# Reading the interface between a minibinder and a nuclear pore complex subunit

The starting design is an 85-residue minibinder that lays its strands, loops and first helix against a mostly helical face of its target. That target is a Flavobacteriales protein described as a nuclear pore complex subunit, possibly a single domain of it.

Target sequence: MNVFQCKPTEISPLVHLNPENGELTIEGNAIPDDAEEFFTPILEWLDEYIKNTTVKTTLNLKLHYFNVSSSKRILFIFYKLNELVKKNRSVVVKWHYVEGEDEMFEVGQDFAFMVNIPFHFIEYNPYVSVSA

Starting design: MRVKIEFITEKDGKTYENFLLYRSRKGGKSSLVGISKDDVFDDDIIEKLADIFDRDLTDEELIEKIREFLESRGIKMKGEAVIEE

Predicted structure:
């Protein structure tokens, strides 16, 4: 099966789902006008991925904003990945949040409580440059 | 603090146990975390549920509003709301 990818926009995230190494990334703003239309191809891709994968799966979530209709689909993504956990496959969610944004960290904790997938919480600072 | 509300849905003659989870906040608005996997609620319905959280309500008021919401759709809570730490 092929890599799934979408370019980011101001209202929809970057998506890069690599089936060969199990690195799945959703990054940016998830406020599409039609969440069902945007996420359905992702969910269908995941259905096929789950049937065939033999590698460790890492879901990298680096979301700045998302609405309730997108939150519903993010949970659907978690529920699909939980099928891999039930098959004794290695799965981890890397939840990225901005340093000092306590609400985004809390949202990740609430999702981790709700689903049976290990979460790793990754703090970052978008305003710090590594070079002068 | 999180609050879990369990409820039962029916599809094709089978019953399914589901739950709704929200984060309780004192001194601010509580927020809906999500609902266990169940296709009973489409986007329009989940948005109406989320609108309950736009008001600064006590947990008692929120739980009652959620109960009314579920009952208006023929859905019955399974027991009392549960505080999750």
């Amino acid at each position: 099966m092929n890599v799934f990818q979408c370019k980011p926009t101001e209202i929809s995230p970057l998506v890069h789902l690599n089936p060969e190494n199990g690195e799945l990334t959703i990054e940016g703003n998830a406020i599409p006008d039609d969440a069902e239309e945007f996420f359905t191809p992702i969910l269908e891709w995941l259905d096929e991925y789950i049937k065939n994968t033999t590698v460790k799966t890492t879901l990298n979530l680096k979301l700045h904003y998302f609405n309730v209709s997108s939150s519903k689909r993010i949970l659907f993504i978690f529920y699909k990945l939980n099928e891999l956990v039930k098959k004794n496959r290695s799965v981890v969610v890397k939840w990225h949040y901005v340093e000092g944004e306590d609400e985004m960290f809390e949202v990740g904790q609430d999702f981790a409580f709700m689903v049976n997938i290990p979460f790793h919480f990754i703090e970052y600072n978008p305003y710090v440059s590594v070079s002068a | 603090m999180r609050v879990k509300i369990e409820f039962i849905t029916e599809k094709d003659g089978k019953t399914y146990e589901n739950f709704l989870l929200y984060r309780s906040r004192k001194g601010g608005k509580s927020s809906l975390v999500g609902i266990s996997k169940d296709d009973v609620f489409d986007d329009d319905i989940i948005e109406k549920l989320a609108d309950i959280f736009d008001r600064d309500l006590t947990d008692e008021e929120l739980i009652e509003k959620i109960r009314e919401f579920l009952e208006s759709r023929g859905i019955k809570m399974k027991g009392e709301a549960v505080i999750e730490e």

On one side, the binder's R2, F19, L21, R23, V33 and E84 cover the target helix bearing E106, D110, F111, F113 and M114. On the other, the binder's first helix rests I46 and A50 on target V68 and pairs D43 with target K72 and R73, while binder K37 reaches from a loop to target Y79.

Every structure here, and every gain, loss or tie in binding, is a computational estimate rather than a measurement. Each variant is made from the working design, the best so far, and compared with it.

## 1. D39→E

Does D39→E improve or worsen predicted binding? It worsens it greatly.

In a binder loop, D39 only grazes target F76. Glutamate keeps the charge and adds a methylene, yet makes no lasting contact, and the binder settles into a different pose. So faint a lost contact does not explain the drop. We keep D39.

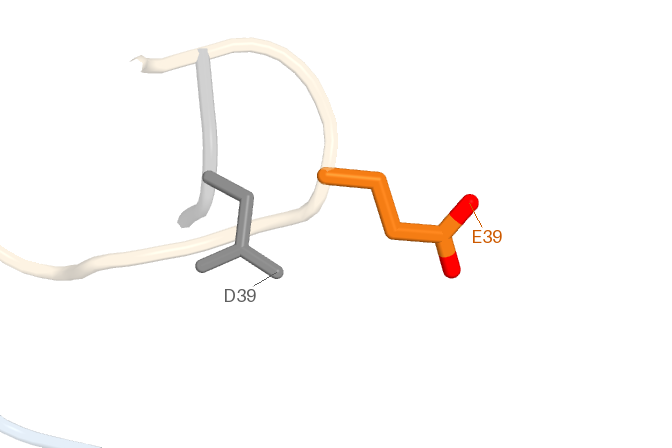
D39→E, with the old binder laid onto the new pose, the old side chain gray and the new one orange; target residues, blue in these close-ups, are too distant to appear here. Each close-up shows one of several predicted models, with close polar atoms joined by dashes; a bond that most other predictions lack is treated as absent in the text.

## 2. A50→E

What would you expect A50→E to do to binding strength, if anything? It is predicted to weaken it sharply.

A50, in the binder's first helix, lies against target V68. Glutamate still touches that valine, and binder S36 gains a backbone hydrogen bond to target Y79. The likely cost is pressing a charged group, which prefers water, against a nonpolar side chain. Alanine stays.

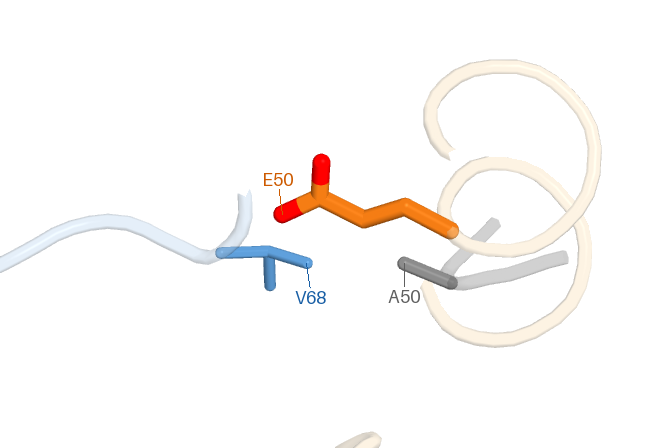
A50→E beside target V68.

## 3. R2→Y

Does R2→Y give the target a stronger partner than the working design? Yes, a stronger one is predicted.

On the binder's first strand, R2 rests against target D110 and F113 and forms a salt bridge with D110. Tyrosine touches the same residues and replaces the salt bridge with a hydrogen bond. Its ring may cover this surface with less loss of flexibility than arginine suffers. The working design now carries Y2.

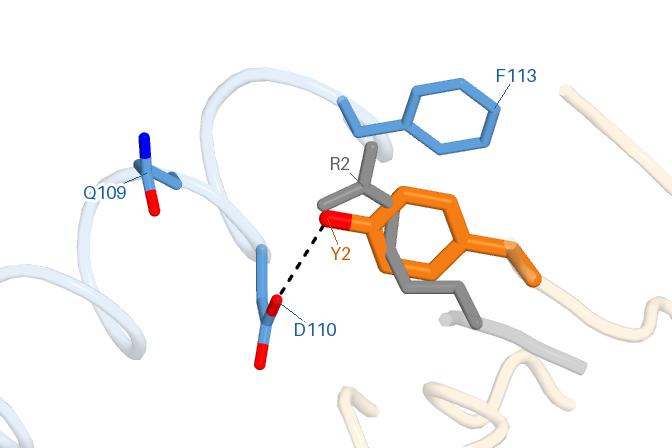
R2→Y with target Q109, D110 and F113.

## 4. V33→L

What would you expect if V33→L were applied to the binder? Expect much weaker binding.

V33, on the third strand, sits against target D110 and M114. With leucine, no reliable bound arrangement emerges, so there are no new contacts to read. Both residues are hydrophobic, but valine is shorter and its early branch favors strands, either of which could matter here. We keep valine.

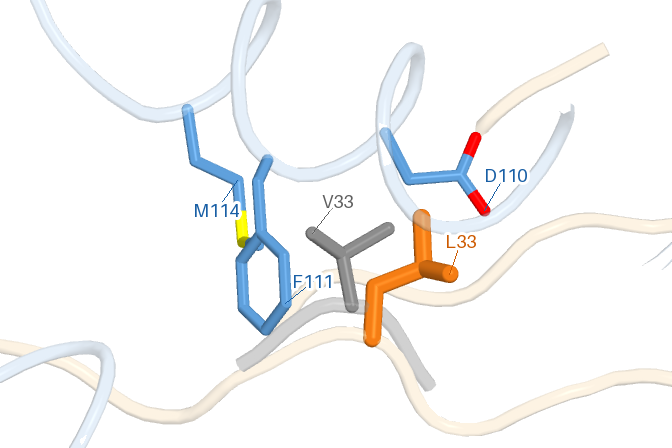
V33→L with target D110, F111 and M114.

## 5. E84→L

Does the E84→L variant enhance binding? No, predicted binding is essentially unaltered.

E84, on the binder's fourth strand, leans on target F113, and leucine does the same. A nonpolar side chain might seem the better neighbor for phenylalanine, but glutamate's methylenes may already supply what this contact can use. The working design retains E84.

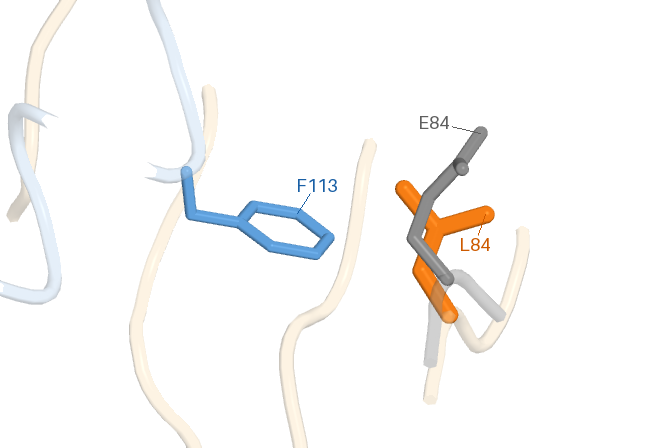
E84→L beside target F113.

## 6. S31→P

Is the S31→P variant a stronger binder? No, it is predicted to be far weaker.

S31, on the third strand, only brushes target D110, yet proline leaves the binder's placement uncertain. Proline lacks a backbone amide hydrogen and restricts the chain's angles, so the damage plausibly lies in the strand itself. The edit is dropped.

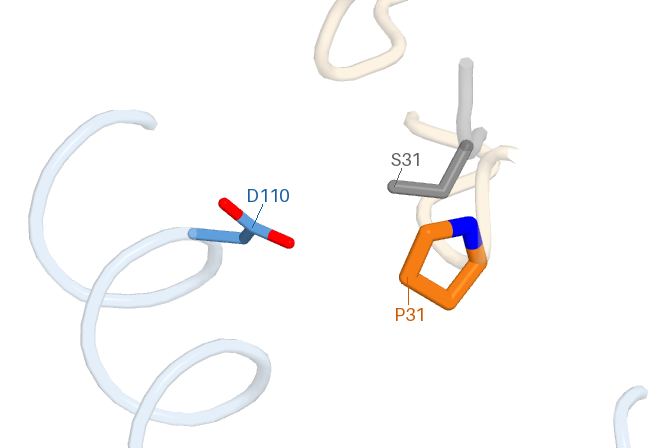
S31→P near target D110.

## 7. F19→G

Does F19→G help or hurt binding in the model? It hurts it badly.

F19 extends from the second strand onto target M114, a favorable pairing of an aromatic ring with methionine. With glycine, no trustworthy complex is found. Removing the ring probably leaves a gap, and glycine's flexibility may also loosen the sheet. F19 stays.

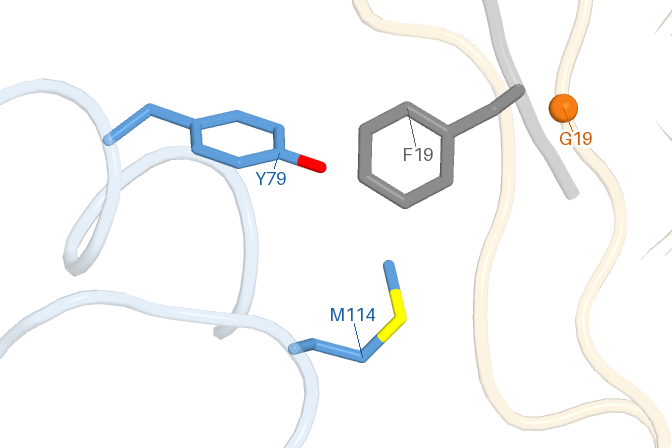
F19→G with target Y79 and M114.

## 8. S31→Y

What, if anything, should S31→Y do to the strength of binding? It is predicted to strengthen it greatly.

Where serine skimmed target D110, tyrosine nestles against target F66, E103 and V107. The pose shifts, bringing the neighboring binder residue L32 onto target V68, K72 and L75. In exchange, binder Y2 leaves target F113, and binder L21 leaves F113 and M114.

The ring seems to reach a largely nonpolar patch that serine cannot, and the new seating of L32 may share in the benefit. Y31 joins Y2 in the working design.

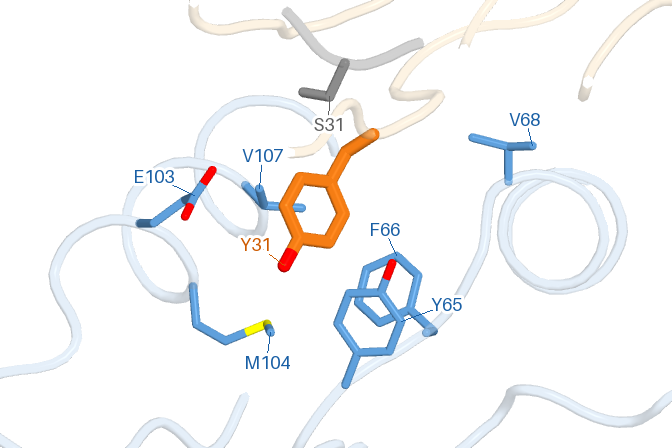
S31→Y, with the old binder laid onto the new pose, among target Y65, F66, V68, E103, M104 and V107.

## 9. L32→F

Would L32→F make a stronger partner for the target than the working design? No, a much weaker one is predicted.

On the third strand, L32 fits among target V68, S71, K72 and L75, with a backbone hydrogen bond to S71. Phenylalanine yields no dependable pose. It is hydrophobic too, but its broad, rigid ring may be too bulky for the space. Leucine remains.

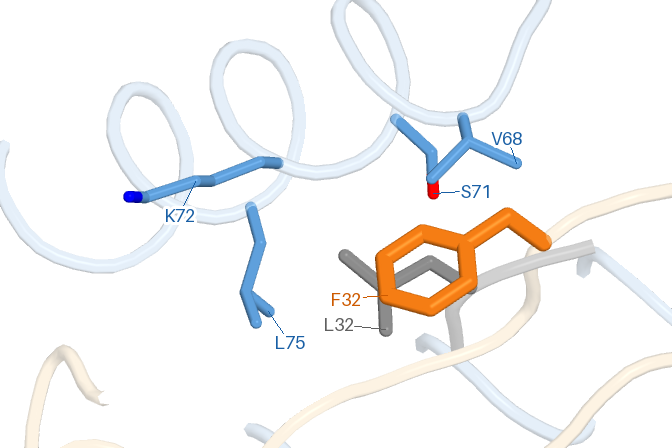
L32→F among target V68, S71, K72 and L75.

## 10. L32→H

What would you expect from putting L32→H into the binder? Expect binding to fall steeply.

Histidine also leaves the complex without a convincing arrangement. Compared with leucine, it offers a flat, polar ring to the nonpolar target residues V68 and L75, and its nitrogens would probably struggle to find hydrogen-bond partners there. We keep L32.

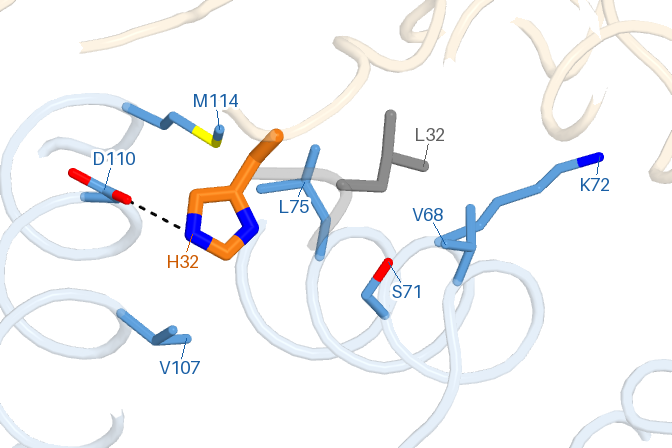
L32→H with target V68, S71, K72, L75, V107, D110 and M114.

## 11. K37→N

Does K37→N enhance binding to the target? No, it greatly reduces predicted binding.

From its loop, binder K37 lies against target Y79, close to the like charge of target K86. Asparagine removes that potential repulsion, but the binder can no longer be placed with confidence. Lysine's long, flexible chain against the ring may be worth more than its charge costs. K37 is retained.

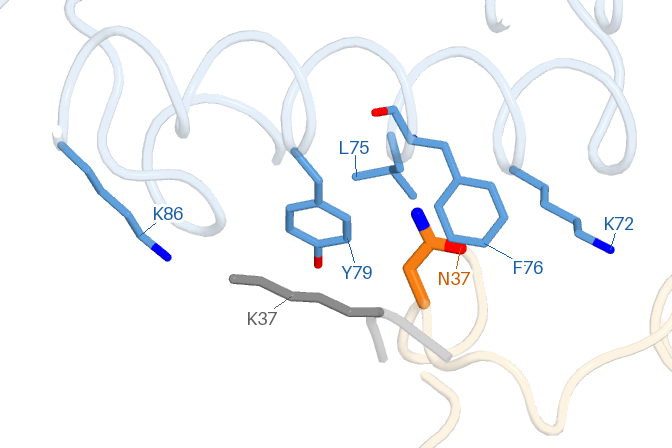
K37→N, with the variant laid onto the earlier design's pose, near target K72, L75, F76, Y79 and K86.

## 12. L32→V

Is the binder stronger with L32→V? No, it is computed to be much weaker.

Valine preserves the backbone hydrogen bond to target S71 but loses leucine's packing against target V68, S71, K72 and L75. Elsewhere, binder D43 gains a salt bridge with target K72, and binder E47 leaves V68. Valine appears too short, which, alongside the results for the rings, suggests that this site selects for leucine's shape. L32 stays.

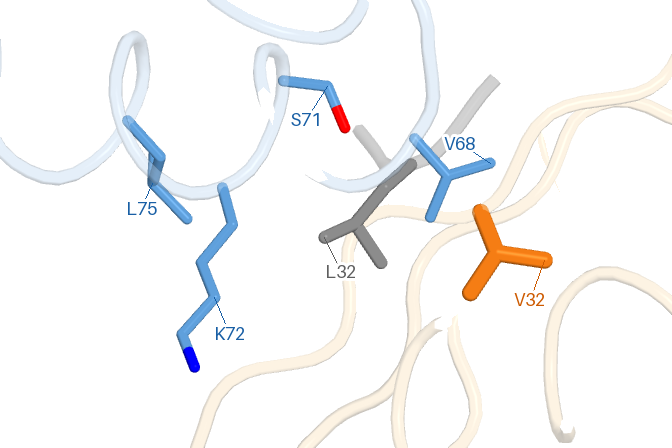
L32→V among target V68, S71, K72 and L75.

## 13. Y31→E

Does Y31→E improve binding or worsen it? By prediction, it worsens it severely.

Glutamate gives up the ring that lies on target F66, E103 and V107, and no well-defined pose results. It would also bring a negative charge toward the target's acidic E103 and E106, so lost packing and repulsion may both contribute. We keep Y31.

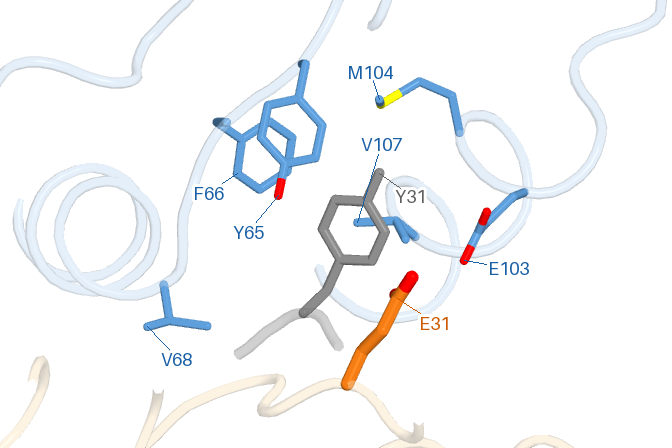
Y31→E, with the variant laid onto the earlier design's pose, near target Y65, F66, V68, E103, M104 and V107.

## 14. Y31→R

How would you expect Y31→R to affect binding, if at all? It is predicted to weaken it.

Arginine trades tyrosine's packing for salt bridges with target E103 and E106. Binder Y2 and L21 regain target F113, and L21 regains M114, while binder L32 comes away from target V68, K72 and L75. This undoes the exchange that came with tyrosine. Complementary charge may explain why arginine fares better than glutamate, but it seems no substitute for the ring. Y31 remains.

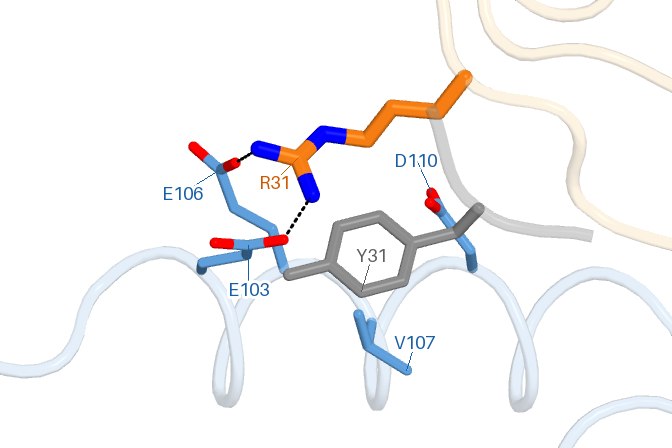
Y31→R, with the old binder laid onto the new pose, beside target E103, E106, V107 and D110.

## 15. R23→Y

Does the target gain a stronger partner with R23→Y? No, the model gives it a far weaker one.

R23, on the second strand, forms salt bridges with target E106 and D110. Tyrosine spreads over target E103, E106, V107 and D110 and hydrogen-bonds to E106, but carries no charge. Binder L21 gains target M114 and binder V33 gains F111, while binder L32, I35 and K37 lose target L75, K72 and Y79, respectively.

The swap that helped at position 2 hurts here, perhaps because this acidic stretch needs R23's positive charge. Arginine stays.

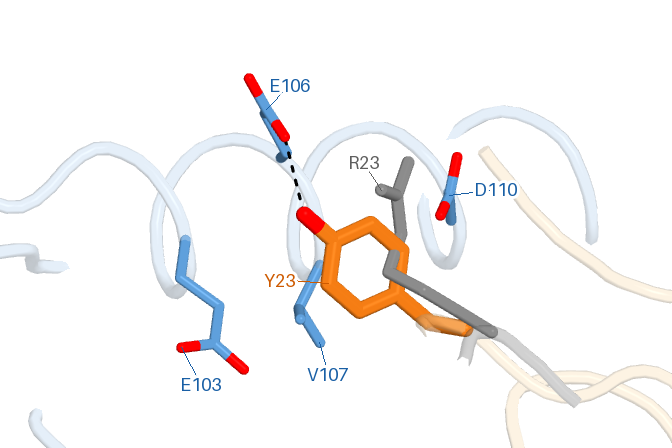
R23→Y with target E103, E106, V107 and D110.

## 16. S36→A

What should we expect when S36→A is applied? Expect considerably weaker binding.

S36, in a binder loop, lightly touches target F76 and Y79, whereas alanine holds no consistent contact. Binder D43 picks up a salt bridge with target K72, and binder E47 loses target V68. These small changes do not account for so large a decline. We keep serine.

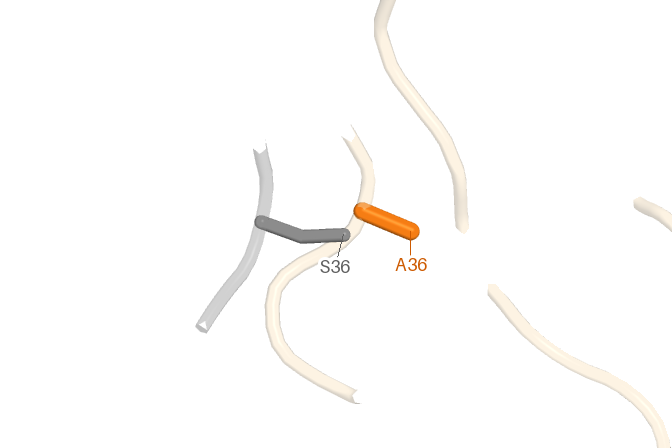
S36→A, with no target residue close enough to be drawn.

## 17. K37→W

Does the K37→W variant enhance binding? No, predicted binding is heavily reduced.

Tryptophan might stack on target Y79 and would remove the charge near target K86, but no credible pose is obtained. Since both a short polar residue and a bulky aromatic one do poorly, lysine's slender reach or its charge may be what suits this loop. K37 stays.

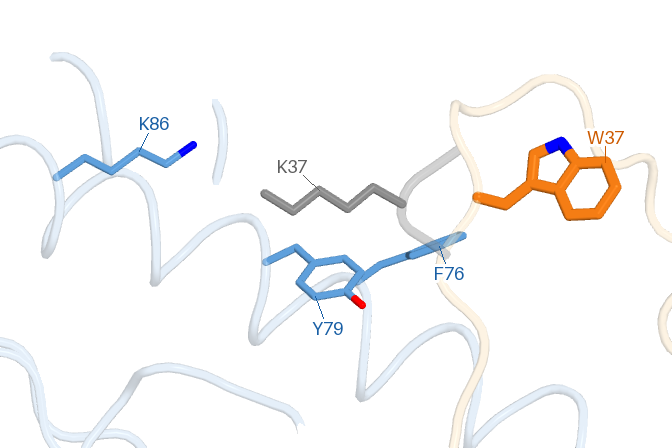
K37→W with target F76, Y79 and K86.

## 18. S36→L

Is the S36→L variant a stronger binder? No, it is predicted to bind far less well.

Despite its size, leucine only grazes target F76 and loses serine's slight touch on Y79. Binder V33 gains target F111, while binder L32 loses target L75. Alanine and leucine both lack serine's hydroxyl, which may help shape the loop, though the contacts do not establish this. S36 is retained.

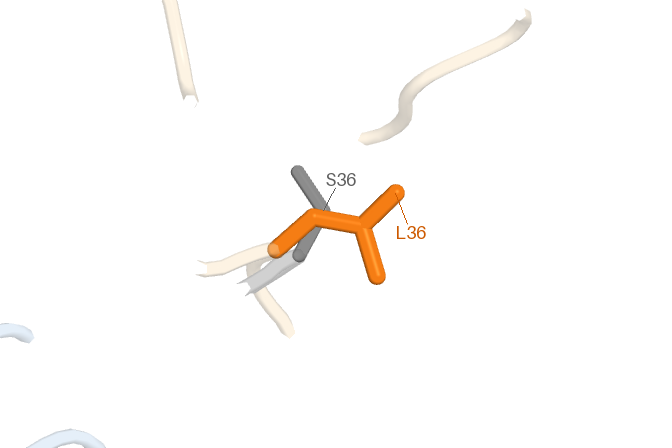
S36→L, with no target residue near enough to appear.

## The resulting design

The best design overall is variant 8, carrying R2→Y/S31→Y. It is predicted to bind far better than the starting design, with a confidently modelled interface.

Final design: MYVKIEFITEKDGKTYENFLLYRSRKGGKSYLVGISKDDVFDDDIIEKLADIFDRDLTDEELIEKIREFLESRGIKMKGEAVIEE

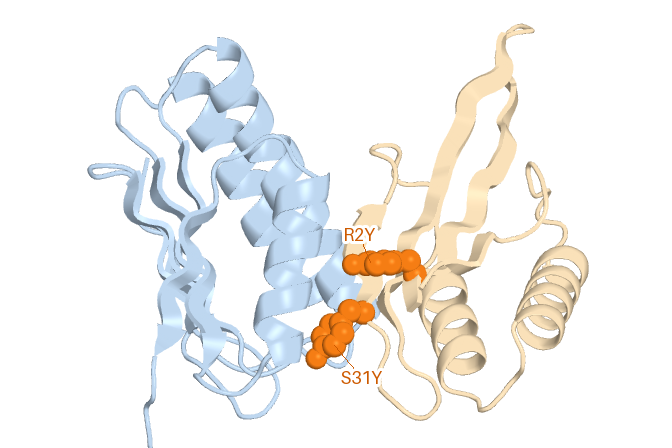
The whole final complex, with the target pale blue, the binder pale orange and the side chains that differ from the start shown as orange spheres.

## What this target wants from a binder

The predictions favor a close-fitting third strand: tyrosine at binder position 31 against target F66, E103 and V107, leucine at 32 among target V68, S71, K72 and L75, and compact valine at 33 by target D110. Binder I35 continues the interface onto target K72, L75 and F76, though it was never varied.

Along the target's acidic helix, they favor arginine at binder position 23 for E106 and D110, tyrosine at 2 for D110, and phenylalanine at 19 for M114. On the other side, they favor small, nonpolar A50 against target V68, lysine at 37 along target Y79, and leaving the loop's S36 and D39 alone. Binder position 84 accepts glutamate or leucine about equally.

The predictions disfavor proline or glycine at the strand positions tried, charge in place of Y31 or A50, a ring or a shorter side chain in place of L32, and trading R23's salt bridges for broader contact. Even conservative swaps such as V33→L and D39→E carry large predicted costs, so a side chain's exact shape appears to matter as much as its chemical class.